# Nanobody variants against endoribonuclease YoeB

Target, bacterial YoeB: MYKIIFMTQSQKDAKKIASSGLKPKVLELIKIIEEDPFQYPPDYELLKGDMKGLISRRINKQHRLVYEVFESEKLIKIYRMWSHYD

Starting nanobody: EVQLVESGGGLVQPGRSLTLSCAASGFDVAFYTMGWYRQAPGKQRELVAAITFGTTNYADSVKGRFTISRDNAKNSIYLQMNSLRPEDTALYYCAKLGPDGFPNGRVDEVEYWGQGTQVTVSS

Predicted complex (target, then binder):
Amino acid sequence: MYKIIFMTQSQKDAKKIASSGLKPKVLELIKIIEEDPFQYPPDYELLKGDMKGLISRRINKQHRLVYEVFESEKLIKIYRMWSHYD
Amino acid sequence: EVQLVESGGGLVQPGRSLTLSCAASGFDVAFYTMGWYRQAPGKQRELVAAITFGTTNYADSVKGRFTISRDNAKNSIYLQMNSLRPEDTALYYCAKLGPDGFPNGRVDEVEYWGQGTQVTVSS
């Protein structure tokens, strides 16, 4: 299993998740990636450009779980769990 | 305001069990590293157990006897202490670690401390 770290912005996003009803879906996705960060299904997207190296998974139509995998350390850093639309 | 309120401490005989509770407010325990620490008289505060999501870490002296858990619905963490020994006697603290905190239990990573709950194991 991979170790999960919630980075500063994702901790700010956690407040929005708590009031949104999305917490069960977020926790479900984190449990999946904790076991295998490349598990498919569900779908994921390898981000490009300035976010190259990050992985995005859909929480719902609007919001994404964005994380980075450090394979040598068995570590996942969670950067976002809220969208830029808000 | 972040608050951590411990409960469940008391006086027990060796070999018995206790469950400590820590009710958190001002943040969601599901998304942070949380820990139990203890301080015996004349000793420094030390890690007992820590939890980050599904990853747990235990001090060697309590491994196999103590279990940390998290209840997201109650915004709480717990420490189940089985097979208690006199050397487990201490003031037990709930702690919230800051961002990037691994469950490695470094005291300098603690952002907020509870007030503590006393556990006394008499023999």

The site combines strand residues K3 to F6 of YoeB with a helical face running from its Q11 to its E34. In the starting binder, F31 of CDR1 and F53 of CDR2 rest on largely hydrophobic patches, while CDR3 reaches target I5 and Q11. Below, residues belong to the binder unless marked as the target's.

All structures and outcomes come from a model that predicts and scores the interface, and none from experiment.

## Trial 1: F53H and F102G

F53 lies against target I4, F6, I30, K31 and E34, and F102 in CDR3 against target I5. With histidine and glycine there, predicted affinity is far lower. The model cannot place the binder reliably, plausibly because two hydrophobic contacts weaken at once.

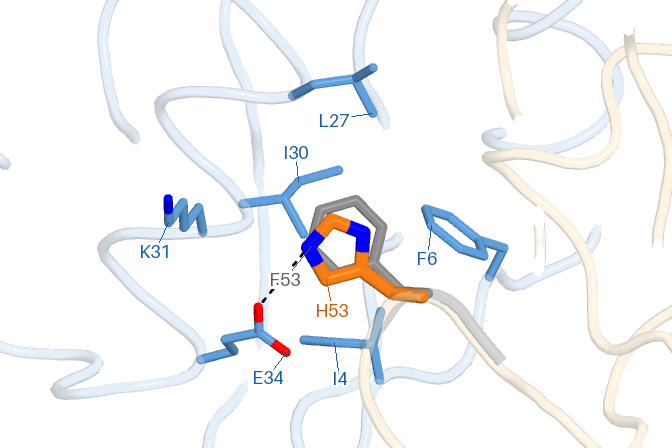
F53H beside target I4, F6 and I30, with the old side chain gray, the new one orange and target residues blue. Each close-up shows one of several predicted models, with close polar atoms joined by dashes; the text counts only contacts that most of the models share.

## Trial 2: A30L and P103D

A30 in CDR1 only grazes target F6, K23 and L27, and P103 in CDR3 has no lasting contact. The variant is predicted to bind better and becomes the best design so far. L30 reaches target K23 and L27, D103 forms a salt bridge with target K3, and T52 gains a hydrogen bond to the backbone of target I4. Added nonpolar surface and charge pairing could each contribute.

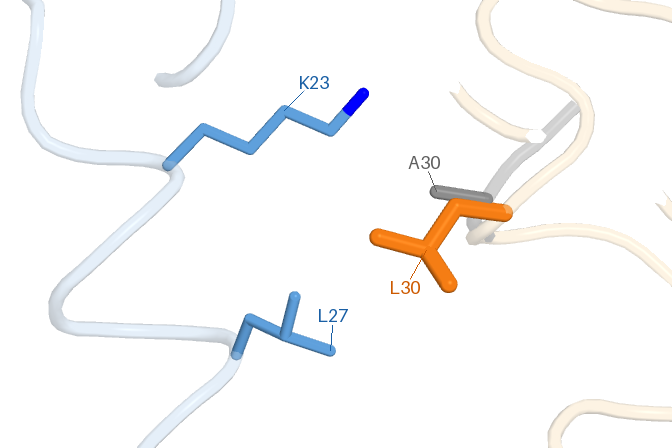
A30L with target K23 and L27.

## Trial 3: Y32G and F102D

Y32 in CDR1 leans on target Q11 and hydrogen-bonds to its backbone, while F102 covers target K3 and I5. Replacing both rings has a large negative predicted effect, and no dependable pose emerges. Glycine may loosen CDR1, and aspartate is a poor partner for isoleucine.

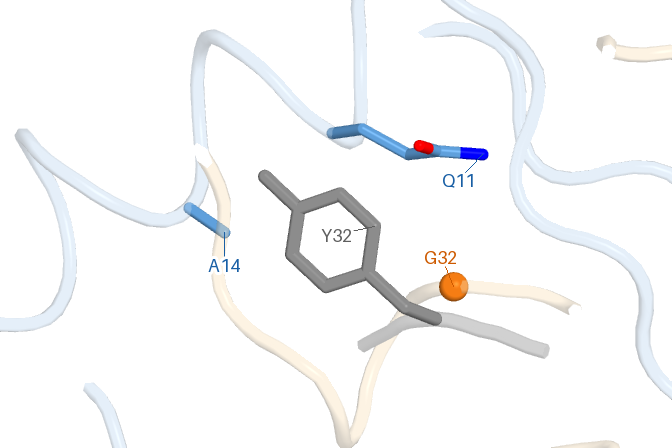
Y32G with target Q11 and A14.

## Trial 4: Y32N and F53R

Asparagine replaces the tyrosine on target Q11, and arginine the ring spanning target I4, F6, L27 and I30. The result is inferior by the score. N32 still touches target Q11, and R53 gains a salt bridge to target E34 but loses target L27 and K31. Charge pairing may not repay the lost packing.

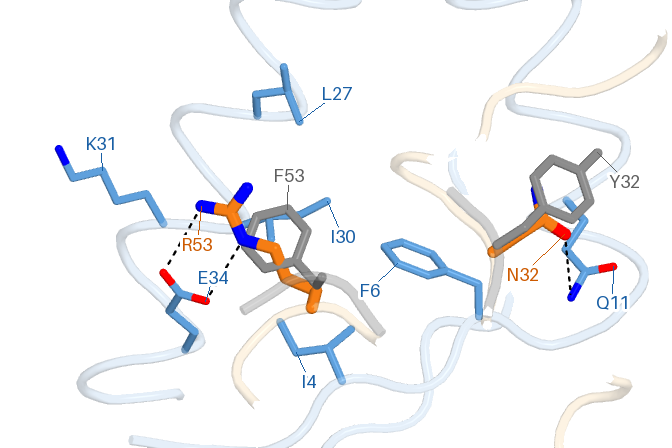
F53R and Y32N with target F6, Q11 and E34.

## Trial 5: L30V and P99T

L30 contacts target K23 and L27, and P99 in CDR3 sits on target M7. This variant is predicted to bind much worse. V30 keeps only target L27, T99 merely brushes target Q11, and T52 loses its hydrogen bond. Shorter reach or a less rigid CDR3 could be responsible.

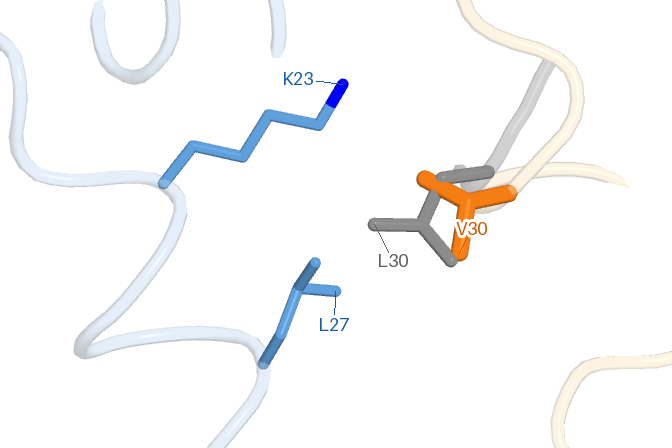
L30V with target K23 and L27.

## Trial 6: F31I and F53I

F31 nestles among target F6, A14, I17, K23, V26 and M81, and F53 fills the neighboring patch. With isoleucine at both, the binder is far less likely to bind, by the model, and its placement is uncertain. Hydrophobicity alone seems insufficient without the rings' size and shape.

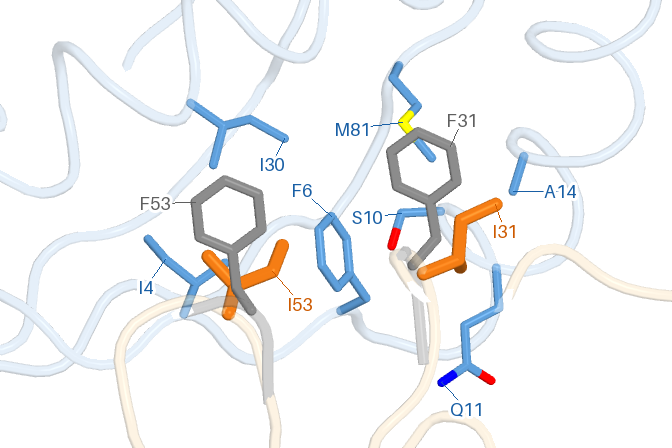
F53I and F31I laid onto the earlier design's pose, with target F6, A14 and I30.

## Trial 7: Y32A and T52S

Y32 engages target Q11, while T52 in CDR2 touches target K3 and I5 and bonds to the backbone of target I4. Predicted affinity is higher with the smaller residues, and both are carried forward. A32 makes little contact, S52 keeps the hydrogen bond, and K96 now bonds to target Q11. Removing the tyrosine may give that lysine access.

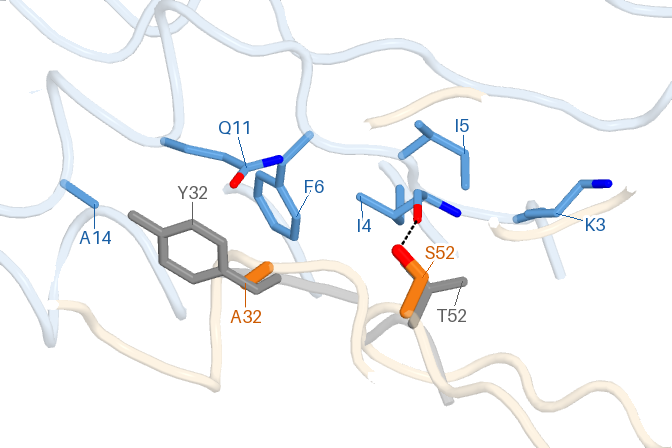
T52S and Y32A with target I4, I5 and Q11.

## Trial 8: D28W and P99V

D28 in CDR1 forms a salt bridge with target K23, and P99 rests on target M7. The pair of mutations is far inferior by the score, leaving no trustworthy pose. Tryptophan trades a complementary charge for bulk, and valine lifts proline's backbone constraint; either might unsettle the interface.

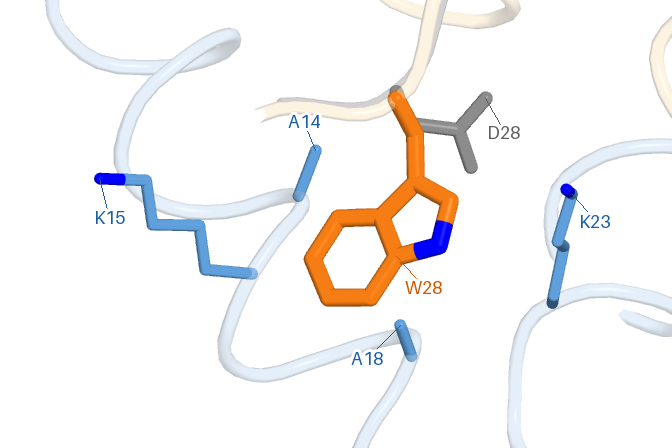
D28W laid onto the earlier design's pose, with target K15, A18 and K23.

## Trial 9: T55Q and F102E

T55 in CDR2 touches target K3, and F102 both target K3 and I5. The predicted effect is strongly negative. Q55 keeps its contact, but E102 leaves target I5 and hardly meets target K3, and S52 loses its hydrogen bond. This stretch of strand appears to favor a nonpolar cover at 102, despite the nearby lysine.

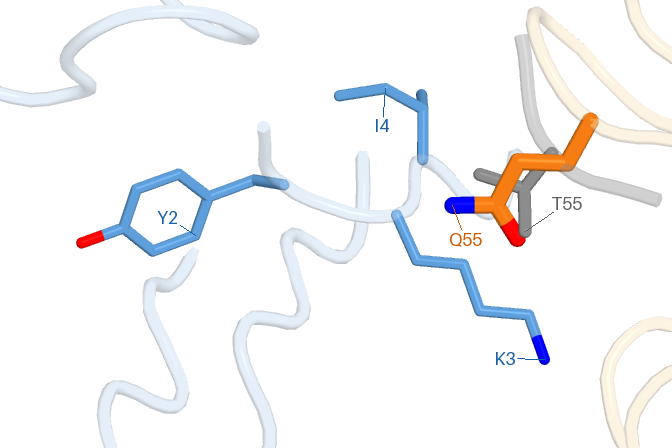
T55Q with target Y2, K3 and I4.

## Trial 10: G54S and D103G

G54 in CDR2 skims target E34, and D103 pairs with target K3. Predicted affinity is about unchanged, so neither mutation is kept. S54 hydrogen-bonds to target E34, while G103 gives up the salt bridge. A gain and a loss may cancel.

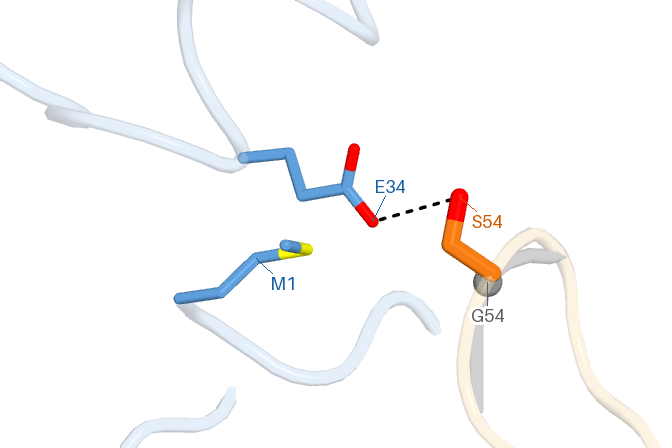
G54S with target M1 and E34.

## Trial 11: F53Y and T55S

F53 contacts target I4, F6, L27, I30 and E34, and T55 meets target K3. The variant is roughly level by the score and is not adopted. Y53 retains all but target L27, which F31 picks up, and S55 still meets target K3. Similar shapes probably preserve the packing.

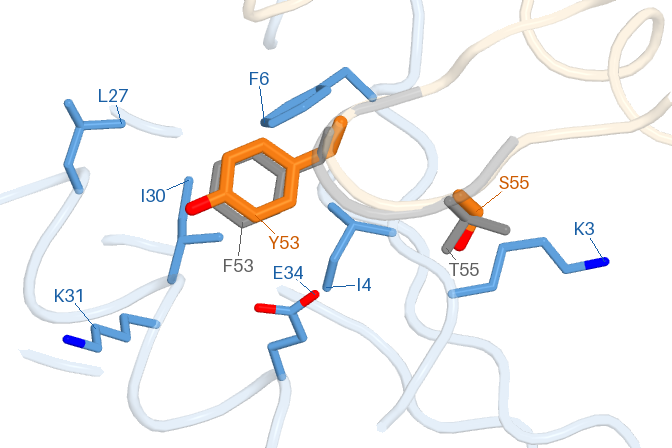
F53Y and T55S with target K3, F6, I30 and E34.

## Trial 12: S52T and G54S

S52 bonds to the backbone of target I4, and G54 scarcely reaches target E34. Together the mutations have a positive predicted effect, giving a new best design so far. The restored T52 keeps the bond and adds packing against target I5, and S54 bonds to target E34. Both may help, this time with the D103 salt bridge intact.

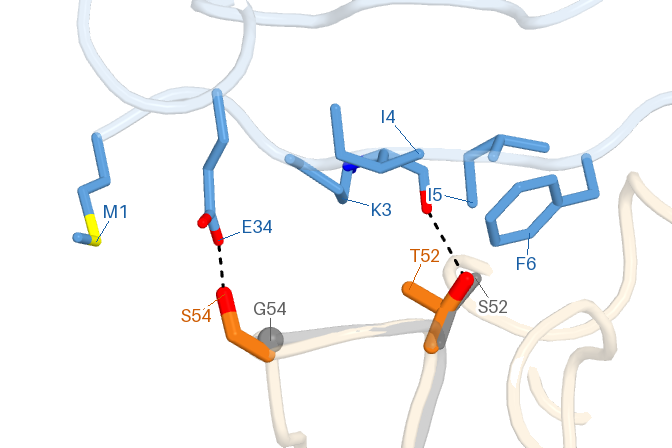
S52T and G54S with target I4, I5 and E34.

## Trial 13: S54R and K96N

S54 hydrogen-bonds to target E34, and K96 in CDR3 to target Q11. Predicted affinity is lower after the exchange. R54 forms a salt bridge with target E34 but also approaches target K31, and N96 loses the bond to target Q11. Like-charge repulsion, the shorter side chain at 96, or both could explain it.

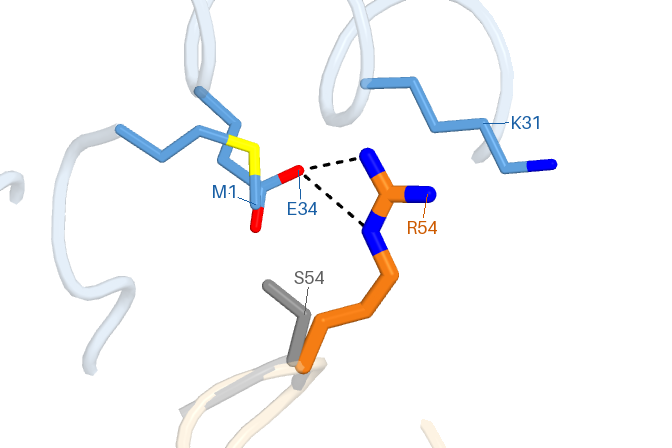
S54R with target K31 and E34.

## Trial 14: D28A and F31Y

D28 pairs with target K23, and F31 sits among target F6, A14, K23, V26, I30 and M81. By the model, this variant is much less likely to bind. The salt bridge disappears, Y31 keeps only target F6, A14 and M81, and CDR2 contacts shift. Besides the lost charge, a hydroxyl may fit this nonpolar pocket poorly.

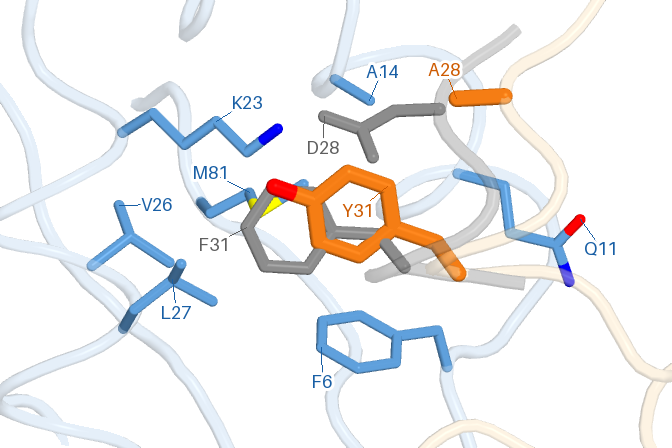
F31Y and D28A with target F6, A14, K23 and M81.

## Trial 15: F31I and T55V

Isoleucine replaces the ring in that same pocket, and valine the threonine on target K3. The design is predicted to bind worse. V55 holds its contact, but I31 touches only target F6, Q11 and A14. It is probably too short to reach target V26, I30 and M81.

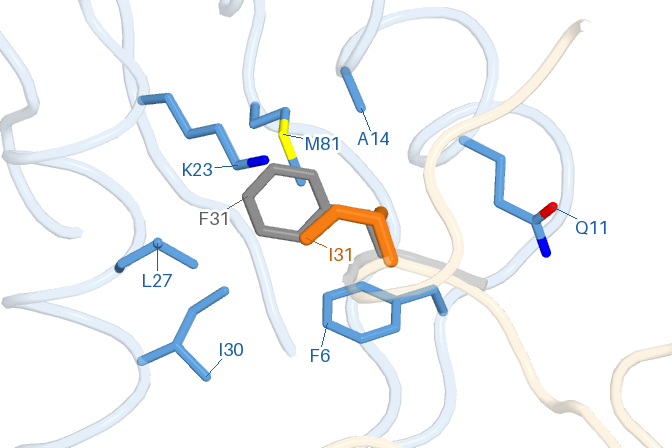
F31I with target F6, A14, I30 and M81.

## Trial 16: T52L and F53M

T52 bonds to the backbone of target I4, and F53 stretches from target I4 and F6 to the helix around target I30. Predicted affinity falls sharply, and the model settles on no clear pose. Leucine has no hydroxyl and methionine no flat ring, so CDR2 may lose both holds.

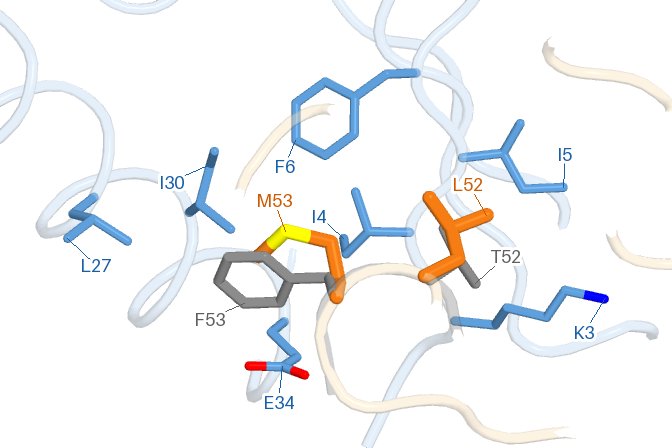
F53M and T52L with target I4, I5, F6 and I30.

## Trial 17: D28E and D103G

D28 and D103 form salt bridges with target K23 and K3, respectively. By the score, the variant is far inferior. E28 keeps its bridge and G103 does not; F102 gains target E73 and L75, F31 loses target V26 and I30, and T52 loses its hydrogen bond. Since D103G was tolerated alongside G54S, the longer acid or the combination may displace the binder.

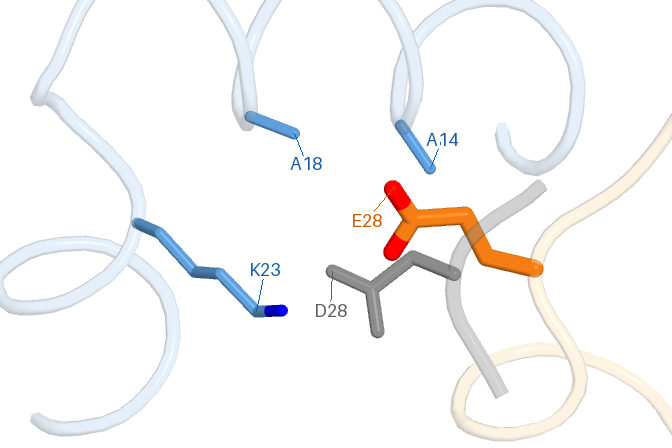
D28E with target A14, A18 and K23.

## Trial 18: S54T and D103Y

S54 bonds to target E34, and D103 pairs with target K3. Here the predicted effect is negative. T54 keeps the bond, Y103 lies against target K3 and L75, and F53 loses target K31. The new packing may not replace the salt bridge, or threonine's methyl may disturb its neighbor.

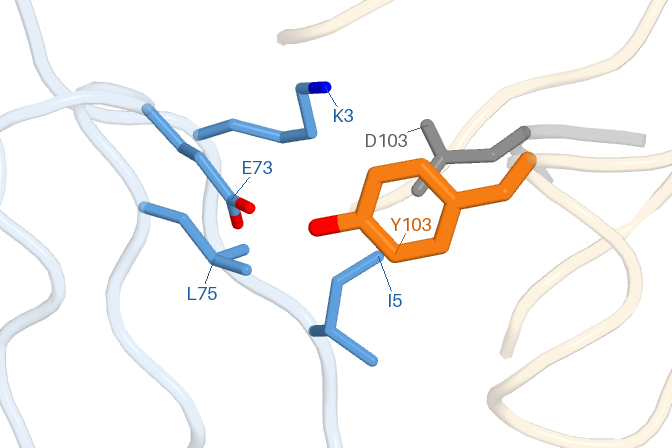
D103Y with target K3 and L75.

## Trial 19: A32H and P99M

A32 lightly touches target F6 and Q11, and P99 sits on target M7. With the larger residues, predicted affinity is much lower. H32 bonds to target Q11 and M99 moves to target I5, while F31 loses target V26 and I30 and T52 loses its hydrogen bond. The new contacts seem to come at the expense of the central fit.

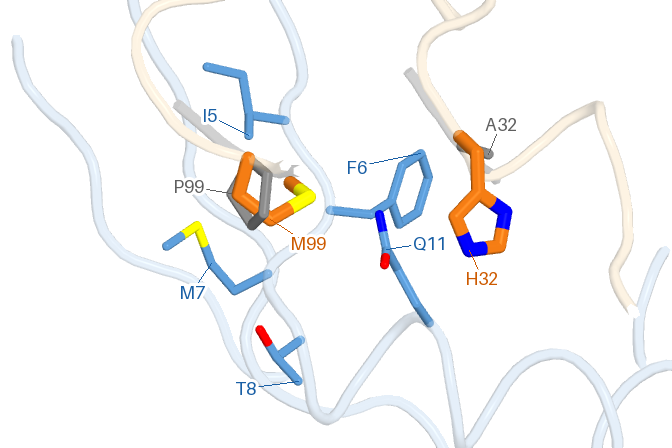
P99M and A32H with target I5, M7 and Q11.

## The resulting design: A30L, Y32A, G54S and P103D

The best design overall comes from trial 12. It is predicted to bind far better than the start, with a confidently modelled interface.

Final sequence: EVQLVESGGGLVQPGRSLTLSCAASGFDVLFATMGWYRQAPGKQRELVAAITFSTTNYADSVKGRFTISRDNAKNSIYLQMNSLRPEDTALYYCAKLGPDGFDNGRVDEVEYWGQGTQVTVSS

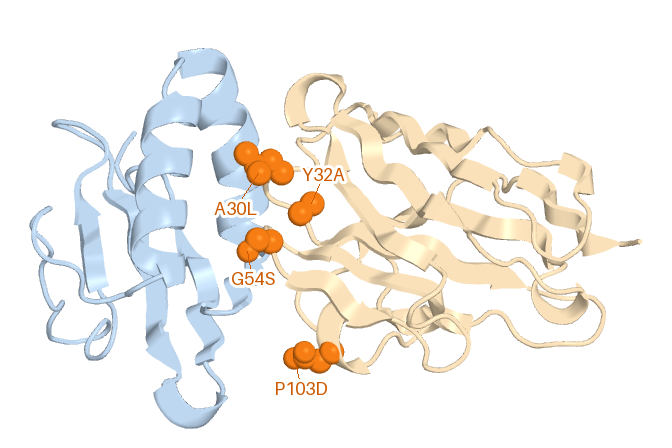
The whole final complex, with the target pale blue, the binder pale orange and side chains that differ from the start as orange spheres.

## What YoeB wants from a binder

Because mutations come in pairs, preferences at single positions are inferences. The predictions favor two aromatic rings around target F6: phenylalanine at 31, and phenylalanine or tyrosine at 53. Nonpolar support comes from L30 on target L27, P99 on target M7, and F102 on target K3 and I5.

Around that core, they favor small hydroxyl residues at 52 and 54, facing the backbone of target I4 and the side chain of target E34. Aspartates at 28 and 103 complement target K23 and K3, and alanine at 32 accompanies a bond from K96 to target Q11.

The predictions argue against replacing the rings with nonaromatic residues, putting an acid or glycine at 102, removing P99, or changing D28. A new peripheral contact is unlikely to pay if it draws F31 out of its pocket or breaks the hydrogen bond from position 52.